Designing a minibinder against a DUF1659 domain-containing protein

The target is a DUF1659 domain-containing protein, and the sequence used here may represent just one domain of it.

Target sequence: MSSKLQVRVSGIDFTYSEGAISGVTLRFNVTDPLGKINSNGRVDATTEEYMTAHFSEHGIEALPRLVAKKIAERYDIGEDIDLED

The starting design is a 77-residue minibinder: GLEITKLTAEVNSDGSLNVHAIVNGEDNYFEFSYDPEEKILYVENYEGKEFPVPFSNIKDGQEAFRIIADAIVKAAQ

Co-folded model of the target and the binder:
Amino acid sequence: MSSKLQVRVSGIDFTYSEGAISGVTLRFNVTDPLGKINSNGRVDATTEEYMTAHFSEHGIEALPRLVAKKIAERYDIGEDIDLED
Amino acid sequence: GLEITKLTAEVNSDGSLNVHAIVNGEDNYFEFSYDPEEKILYVENYEGKEFPVPFSNIKDGQEAFRIIADAIVKAAQ
Repeated sequence: MSSKLQVRVSGIDFTYSEGAISGVTLRFNVTDPLGKINSNGRVDATTEEYMTAHFSEHGIEALPRLVAKKIAERYDIGEDIDLED
Repeated sequence: GLEITKLTAEVNSDGSLNVHAIVNGEDNYFEFSYDPEEKILYVENYEGKEFPVPFSNIKDGQEAFRIIADAIVKAAQ
């Protein structure tokens, strides 16, 4: 039993052209056992990232981790913001 | 020959995929299921026919997709 955020991949959309995928979109939902966060969305991944994850030894269960990684890569938690001004 | 112009999937609670493809302008529906222990991708068409596709050790994303696309085309016929 985990109190951490749980990512579920609900859908996969492929951009397909001339026998090749040029992009993959992963649709996701976040479940927060503590009820403090509600998040849904999509992330884009390369074809290689998607194939490496889904067809790994962990199968479809690797996709939530890929989503979390793509989201984390986009955050920039820099210097603290001074809220007293 | 055959041309895929749309490919999308809904992920079921058991990890299988309900796949929608447009193949030569026509809707085609499949169920995909990957078994990582056997390293087989199962593709099931609307008639319930299952096409097992060995799928392992593929690091090139474009080659992996080509194999999947070929399976989709075969299952659509």

The site combines an exposed strand edge with a neighbouring helical surface. The binder's first strand pairs with that edge, with L7, A9 and V11 making backbone hydrogen bonds to target F14, I12 and S10, while binder E10 forms a salt bridge with target R27. The binder's helix lies against target Y16, I21, M51 and F55. Both chains have a phenylalanine at position 55, so it pays to keep them apart.

All structures and changes in binding described here are computed, not measured. Each candidate is made from the running best, initially the starting design, and every replacement is in the binder.

1. Relative to the running best, T8S is predicted to bind about the same. In the first strand, T8 rests against target D13 and hydrogen bonds to it and to the backbone of target I12. Serine keeps the packing but loses the hydrogen bonds, which suggests that they contribute little. The replacement is not kept.

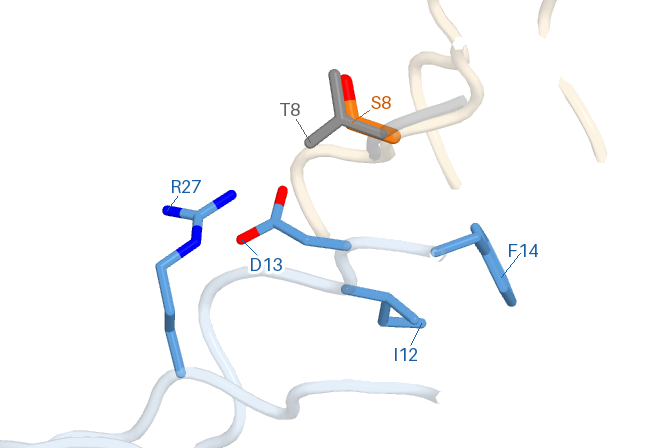
Binder T8S beside target I12, D13, F14 and R27, with the old side chain in gray, the new one in orange and target residues in blue. These views use one predicted model apiece and draw its polar contacts as dashes; the discussion ignores those that don't recur across predictions.

2. A9N is predicted to produce far looser binding than the running best. A9 sits in the middle of the paired strand, where its backbone hydrogen bonds to target I12 and R27. With asparagine the binder cannot be placed reliably, so there are no new contacts to inspect. A larger, polar side chain may simply not fit where the chains approach so closely. Alanine stays.

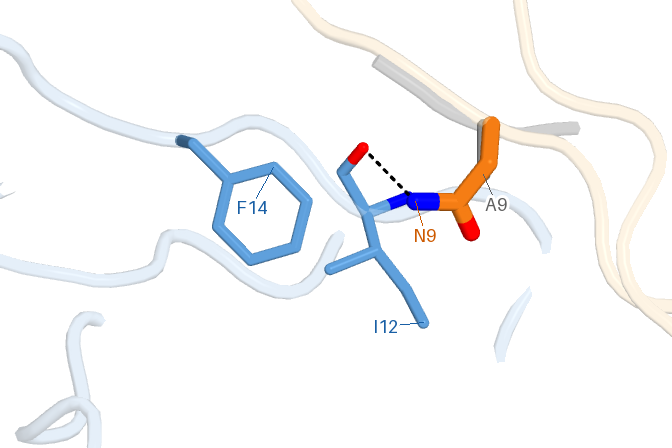
Binder A9N with target I12 and F14.

3. The model suggests that L17I leaves affinity for the target far lower than before. From the second strand, L17 reaches target I12 and H54, whereas the isoleucine candidate finds no convincing docking arrangement. The two side chains match in size and are similarly hydrophobic, so shape is the likely issue: isoleucine branches next to the backbone and leucine one carbon farther out. Leucine is retained.

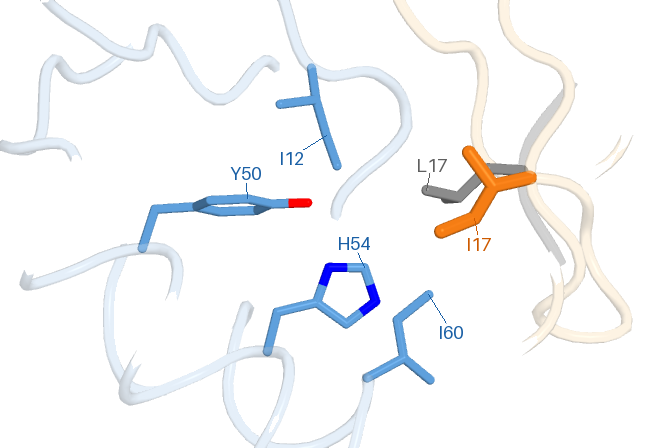
Binder L17I among target I12, Y50, H54 and I60.

4. The predicted affinity conferred by Y34F trails that of the running best. Either ring at this third-strand position lies against target F55, but with the hydroxyl gone, nearby binder P36 loses contact with target G59. The hydroxyl may help position this corner of the binder, although no hydrogen bond to the target accounts for the effect. Tyrosine stays.

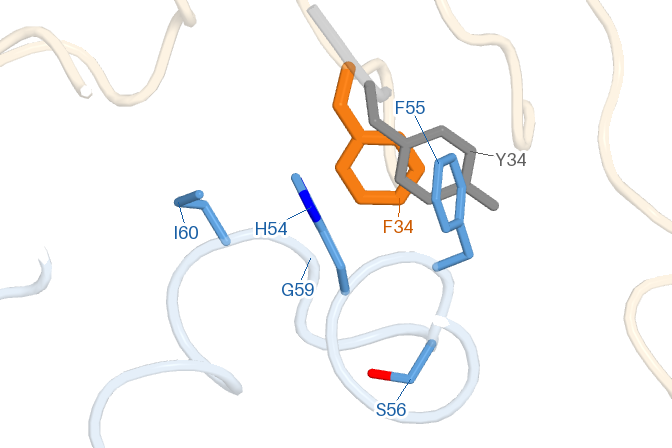
Binder Y34F near target H54, F55, S56, G59 and I60.

5. The computed effect of G61P is improved engagement of the target. At the start of the binder's helix, glycine only grazes target T47, E48 and M51, while proline sits against T47 and E48. Binder L7 gains contact with target Y16, and binder F65 with target F14 and T47, though binder T8 loses its hydrogen bonds and L17 no longer reaches target H54. Proline is well suited to the first turn of a helix, and probably helps by adding surface while stiffening the backbone. This candidate becomes the running best.

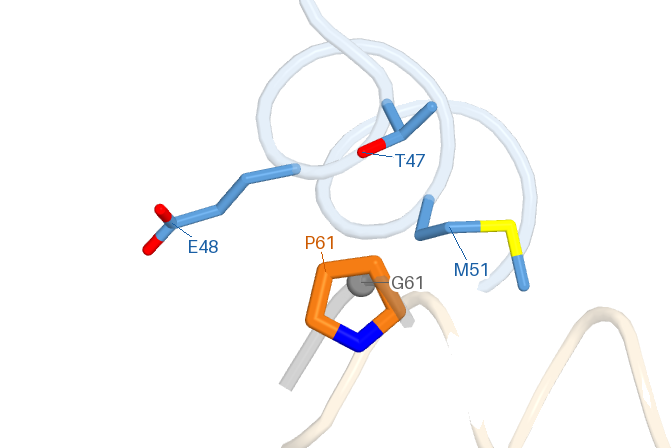
Binder G61P facing target T47, E48 and M51.

6. Relative to the running best, I4T/F55R is expected to bind far worse. Both positions are in loops, with I4 touching target Y16 and binder F55 touching target M51 and F55. The candidate yields no trustworthy model of the complex. Putting a charged arginine against a hydrophobic patch is a plausible cause, but its effect cannot be separated from that of the smaller, more polar threonine. Neither is kept.

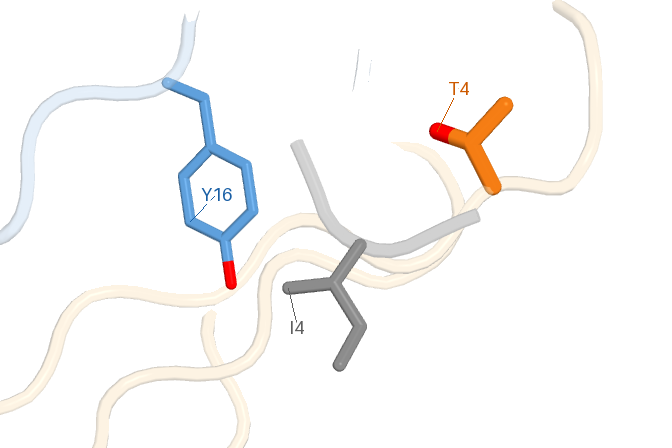
Binder I4T beside target Y16, with the candidate laid onto the earlier design's pose.

7. K39R, compared with the running best, produces roughly equivalent binding in the model. Neither lysine nor arginine at this fourth-strand position makes a lasting contact with the target, and the positive charge is conserved. Binder L7 slips away from target Y16 at no evident cost. The running best is unchanged.

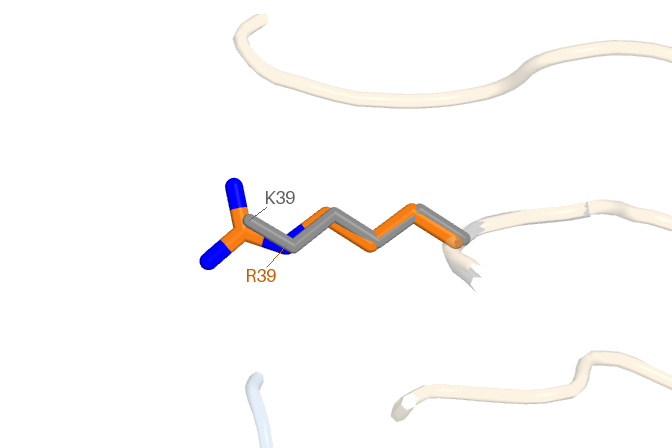
Binder K39R, with no target residue close enough to be drawn.

8. The model suggests that I4A/P61I leaves affinity lower than before. Alanine hardly reaches target Y16, on which I4 rests, and isoleucine at 61 leans on target M51 in place of proline's partners T47 and E48. Binder T8 also loses target D13, and binder F65 loses target Y50. The shorter side chain at 4, the loss of proline's rigid ring, or both could be responsible. The pair is dropped.

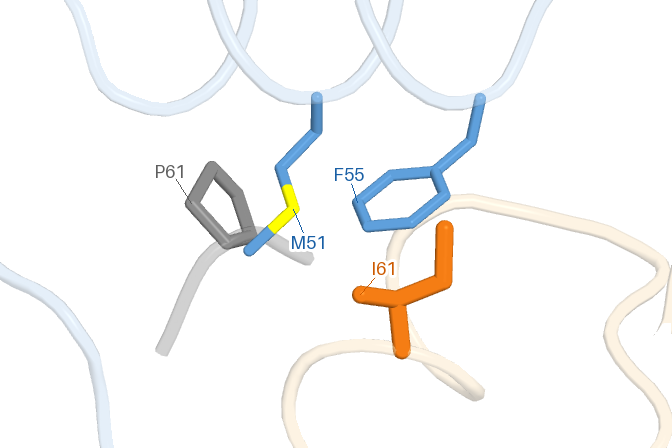
Binder P61I with target M51 and F55, with the old binder laid onto the new pose.

9. The affinity computed for A9G falls below that of the running best. The backbone hydrogen bonds to target I12 and R27 survive, and binder V11 and L17 even gain contact with target I60, so the contacts do not explain the decline. Glycine's flexibility may weaken the strand. Taken with A9N, this suggests that the position needs a side chain, but a small one, and alanine remains.

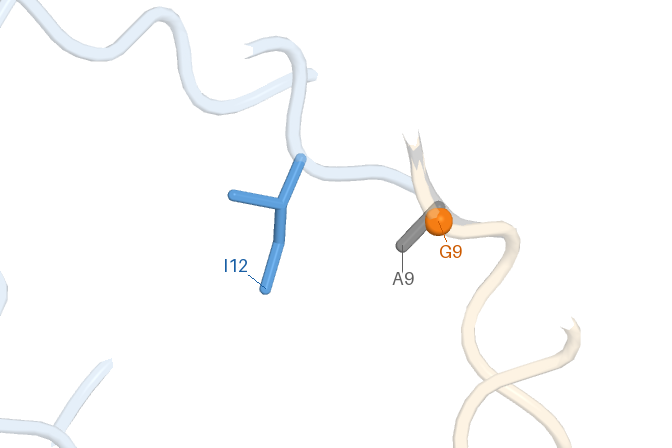
Binder A9G opposite target I12.

10. The predicted effect of L17D is greatly reduced engagement of the target. Aspartate gives up leucine's contact with target I12 and instead touches and hydrogen bonds to target H54. Binder A9 gains packing against target I12, but binder I4 and P36 lose target Y16 and G59, respectively. The new hydrogen bond probably cannot repay the cost of placing a charge in hydrophobic surroundings. Since isoleucine also fares badly, both the shape and the nonpolar character of leucine seem to matter, and it stays.

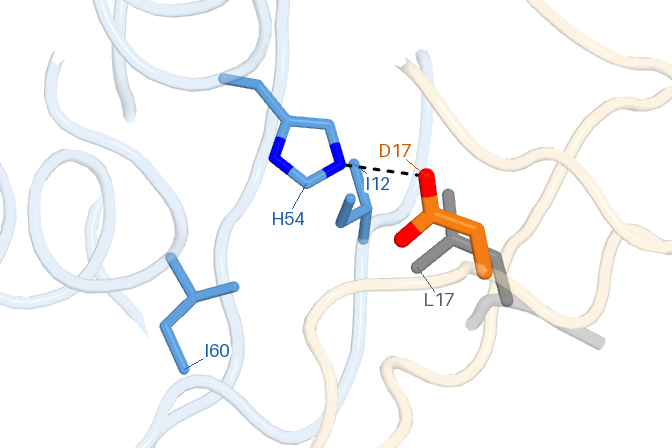
Binder L17D with target I12, H54 and I60.

11. Relative to the running best, L7M is predicted to bind better. Methionine keeps the first strand's backbone hydrogen bond to target F14 and lies against target F14 and Y16, just as leucine does. With the partners unchanged, the reason is uncertain, but a longer, flexible side chain with a polarizable sulfur may fit these aromatic rings more closely. L7M joins G61P in the running best.

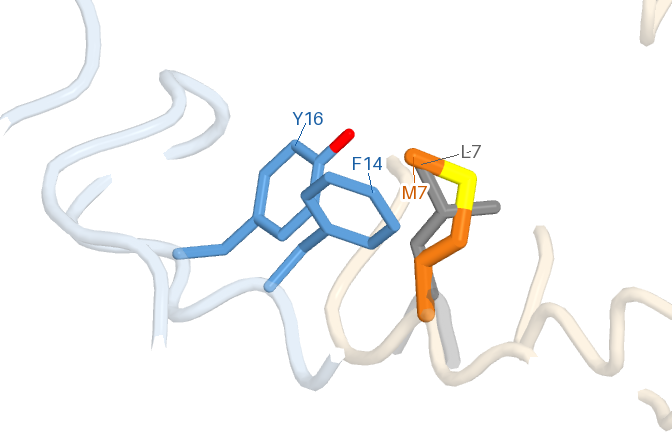
Binder L7M beside target F14 and Y16.

12. F32W produces modelled binding about equivalent to that of the running best. In the third strand, F32 has no consistent partner on the target, while the larger tryptophan reaches target F14. That ring is already in contact with the binder, which may be why further coverage adds so little. The replacement is not carried forward.

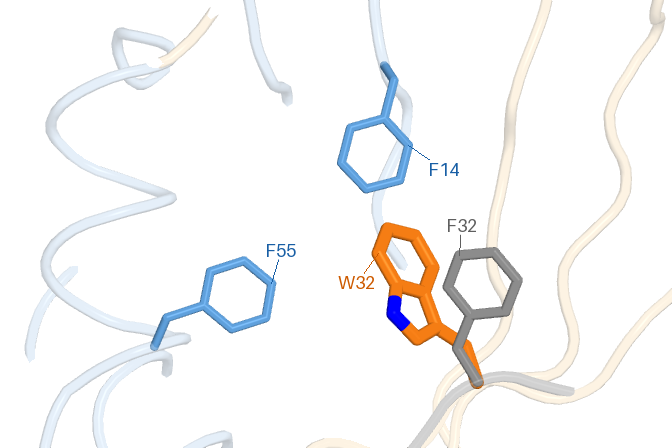
Binder F32W with target F14 and F55.

13. The model suggests that F55I/A69D leaves affinity higher than before. Isoleucine preserves the loop's contact with target F55. In the helix, where A69 has no regular partner, aspartate rests against target Y16 and hydrogen bonds to it. Binder L41 gains target F55 and binder I68 gains target M51 and F55, while binder V11, P36 and A64 lose target G11, H58 and M51, respectively. A carboxylate is a good partner for a tyrosine hydroxyl, and the smaller residue at 55 may let its neighbours close in, but neither replacement is tested alone. Both enter the running best.

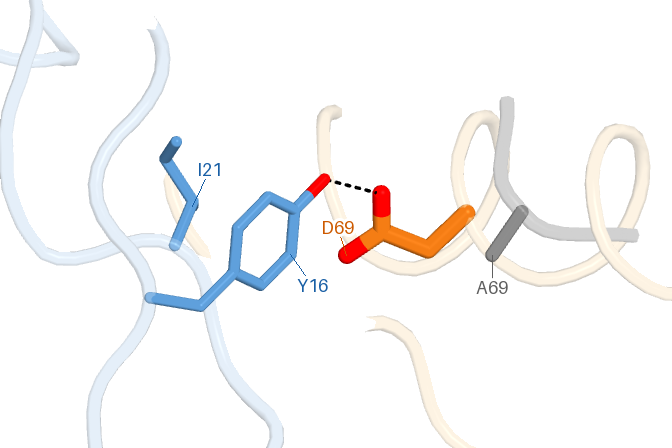
Binder A69D near target Y16 and I21.

14. The predicted affinity conferred by K6E roughly equals that of the running best. This first-strand lysine only brushes target F14 and Y16, and glutamate only brushes Y16. Tolerance of a charge reversal suggests that the side chain has little part in the interface. Lysine stays.

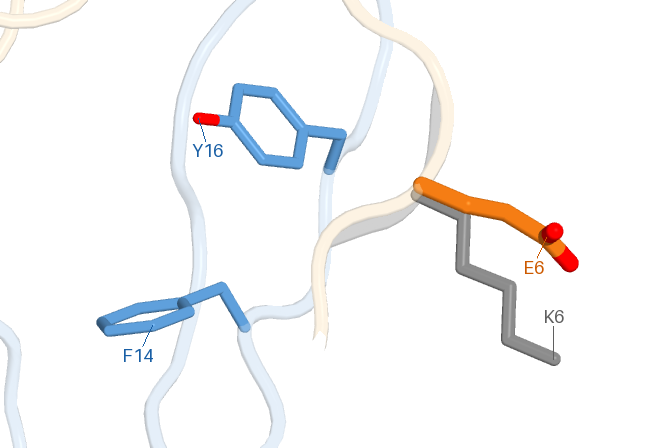
Binder K6E near target F14 and Y16.

15. The modelled effect of I4F is reduced engagement of the target. Both side chains reach from the loop to target Y16, so the contacts offer no clear explanation. The larger, flat ring may fit the available space less well, even though its partner is aromatic too. Isoleucine is retained.

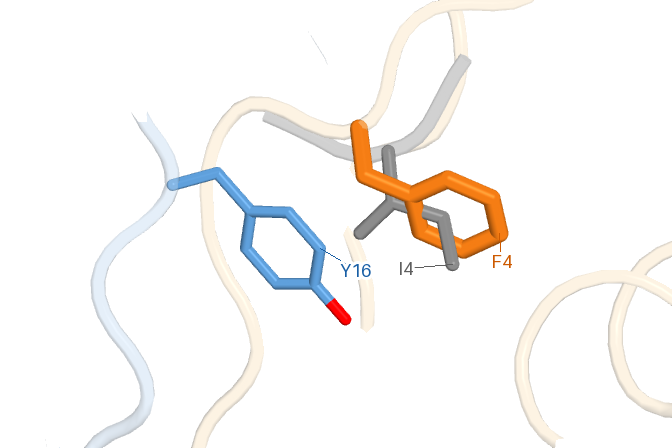
Binder I4F beside target Y16.

16. Relative to the running best, T8S is again predicted to bind about the same. In this background threonine simply lies against target D13, and serine does likewise. The threonine methyl group thus appears dispensable in both settings, and the running best stands.

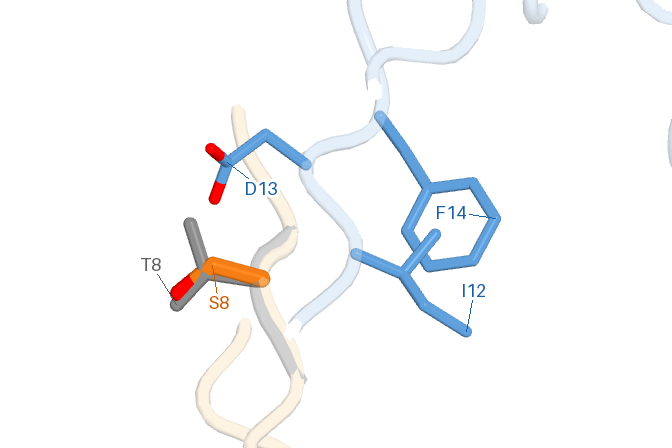
Binder T8S with target I12, D13 and F14.

17. L41N/F65L is predicted to produce far looser binding than the running best. From the helix, F65 spans target F14, I21, T47, Y50 and M51, and leucine loses the aromatic partners F14 and Y50. In the fourth strand, asparagine at 41 still meets target F55, but offers it a polar amide. Binder Y34 loses target H54 and F55, and binder P36 loses target E57. New contacts from binder V11 to target G11 and I60, and from binder F32 to target F55, evidently do not compensate. Either replacement could disturb the hydrophobic centre of the interface, and neither is kept.

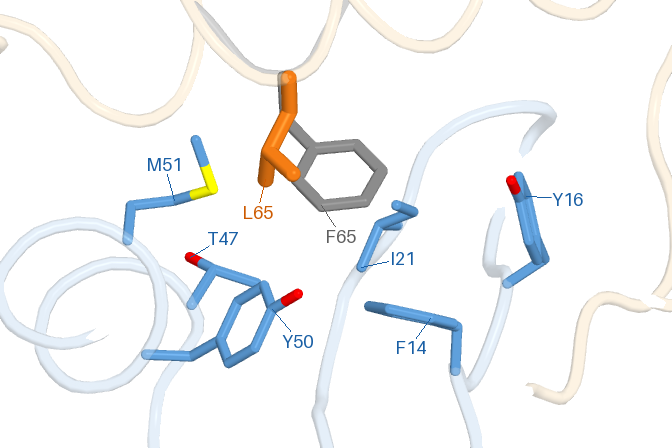
Binder F65L among target F14, Y16, I21, T47, Y50 and M51.

The best design overall is candidate 13, which carries L7M/F55I/G61P/A69D. It is predicted to bind far better than the starting design, and its interface is modelled with confidence.

Final sequence: GLEITKMTAEVNSDGSLNVHAIVNGEDNYFEFSYDPEEKILYVENYEGKEFPVPISNIKDPQEAFRIIDDAIVKAAQ

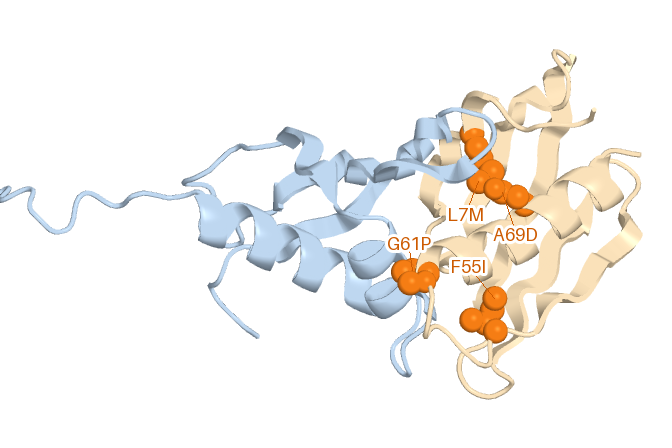
The whole final complex, with the target in pale blue, the binder in pale orange and the side chains of L7M/F55I/G61P/A69D as orange spheres.

Against this target, the predictions favor a binder strand that pairs with the backbone of target S10, I12 and F14. On the binder, that means methionine at 7 against target F14 and Y16, and alanine at 9, with leucine at 17 covering target I12 from the next strand. Binder V11 and the salt bridge from E10 to target R27 complete this edge, though neither is varied.

Beside the strand, the predictions favor hydrophobic cover for target Y50, M51 and F55, supplied by binder Y34, L41, I55, F65 and I68, with proline at 61 starting the helix against target E48 and M51. Target Y16 takes both nonpolar packing from binder I4 and M7 and a hydrogen bond from binder D69. The preferences at binder 41, 55, 65 and 69 are less certain because they rest on paired replacements, and I68 is untested.

The predictions argue against glycine or asparagine at binder 9, isoleucine or aspartate at 17, and phenylalanine at 4 or 34. More tentatively, they disfavor polar or charged side chains facing target F55 and a smaller residue at binder 65. The replacements tried at binder 6, 8, 32 and 39 make little difference. Throughout, the fit of a side chain seems to matter more than merely adding a contact.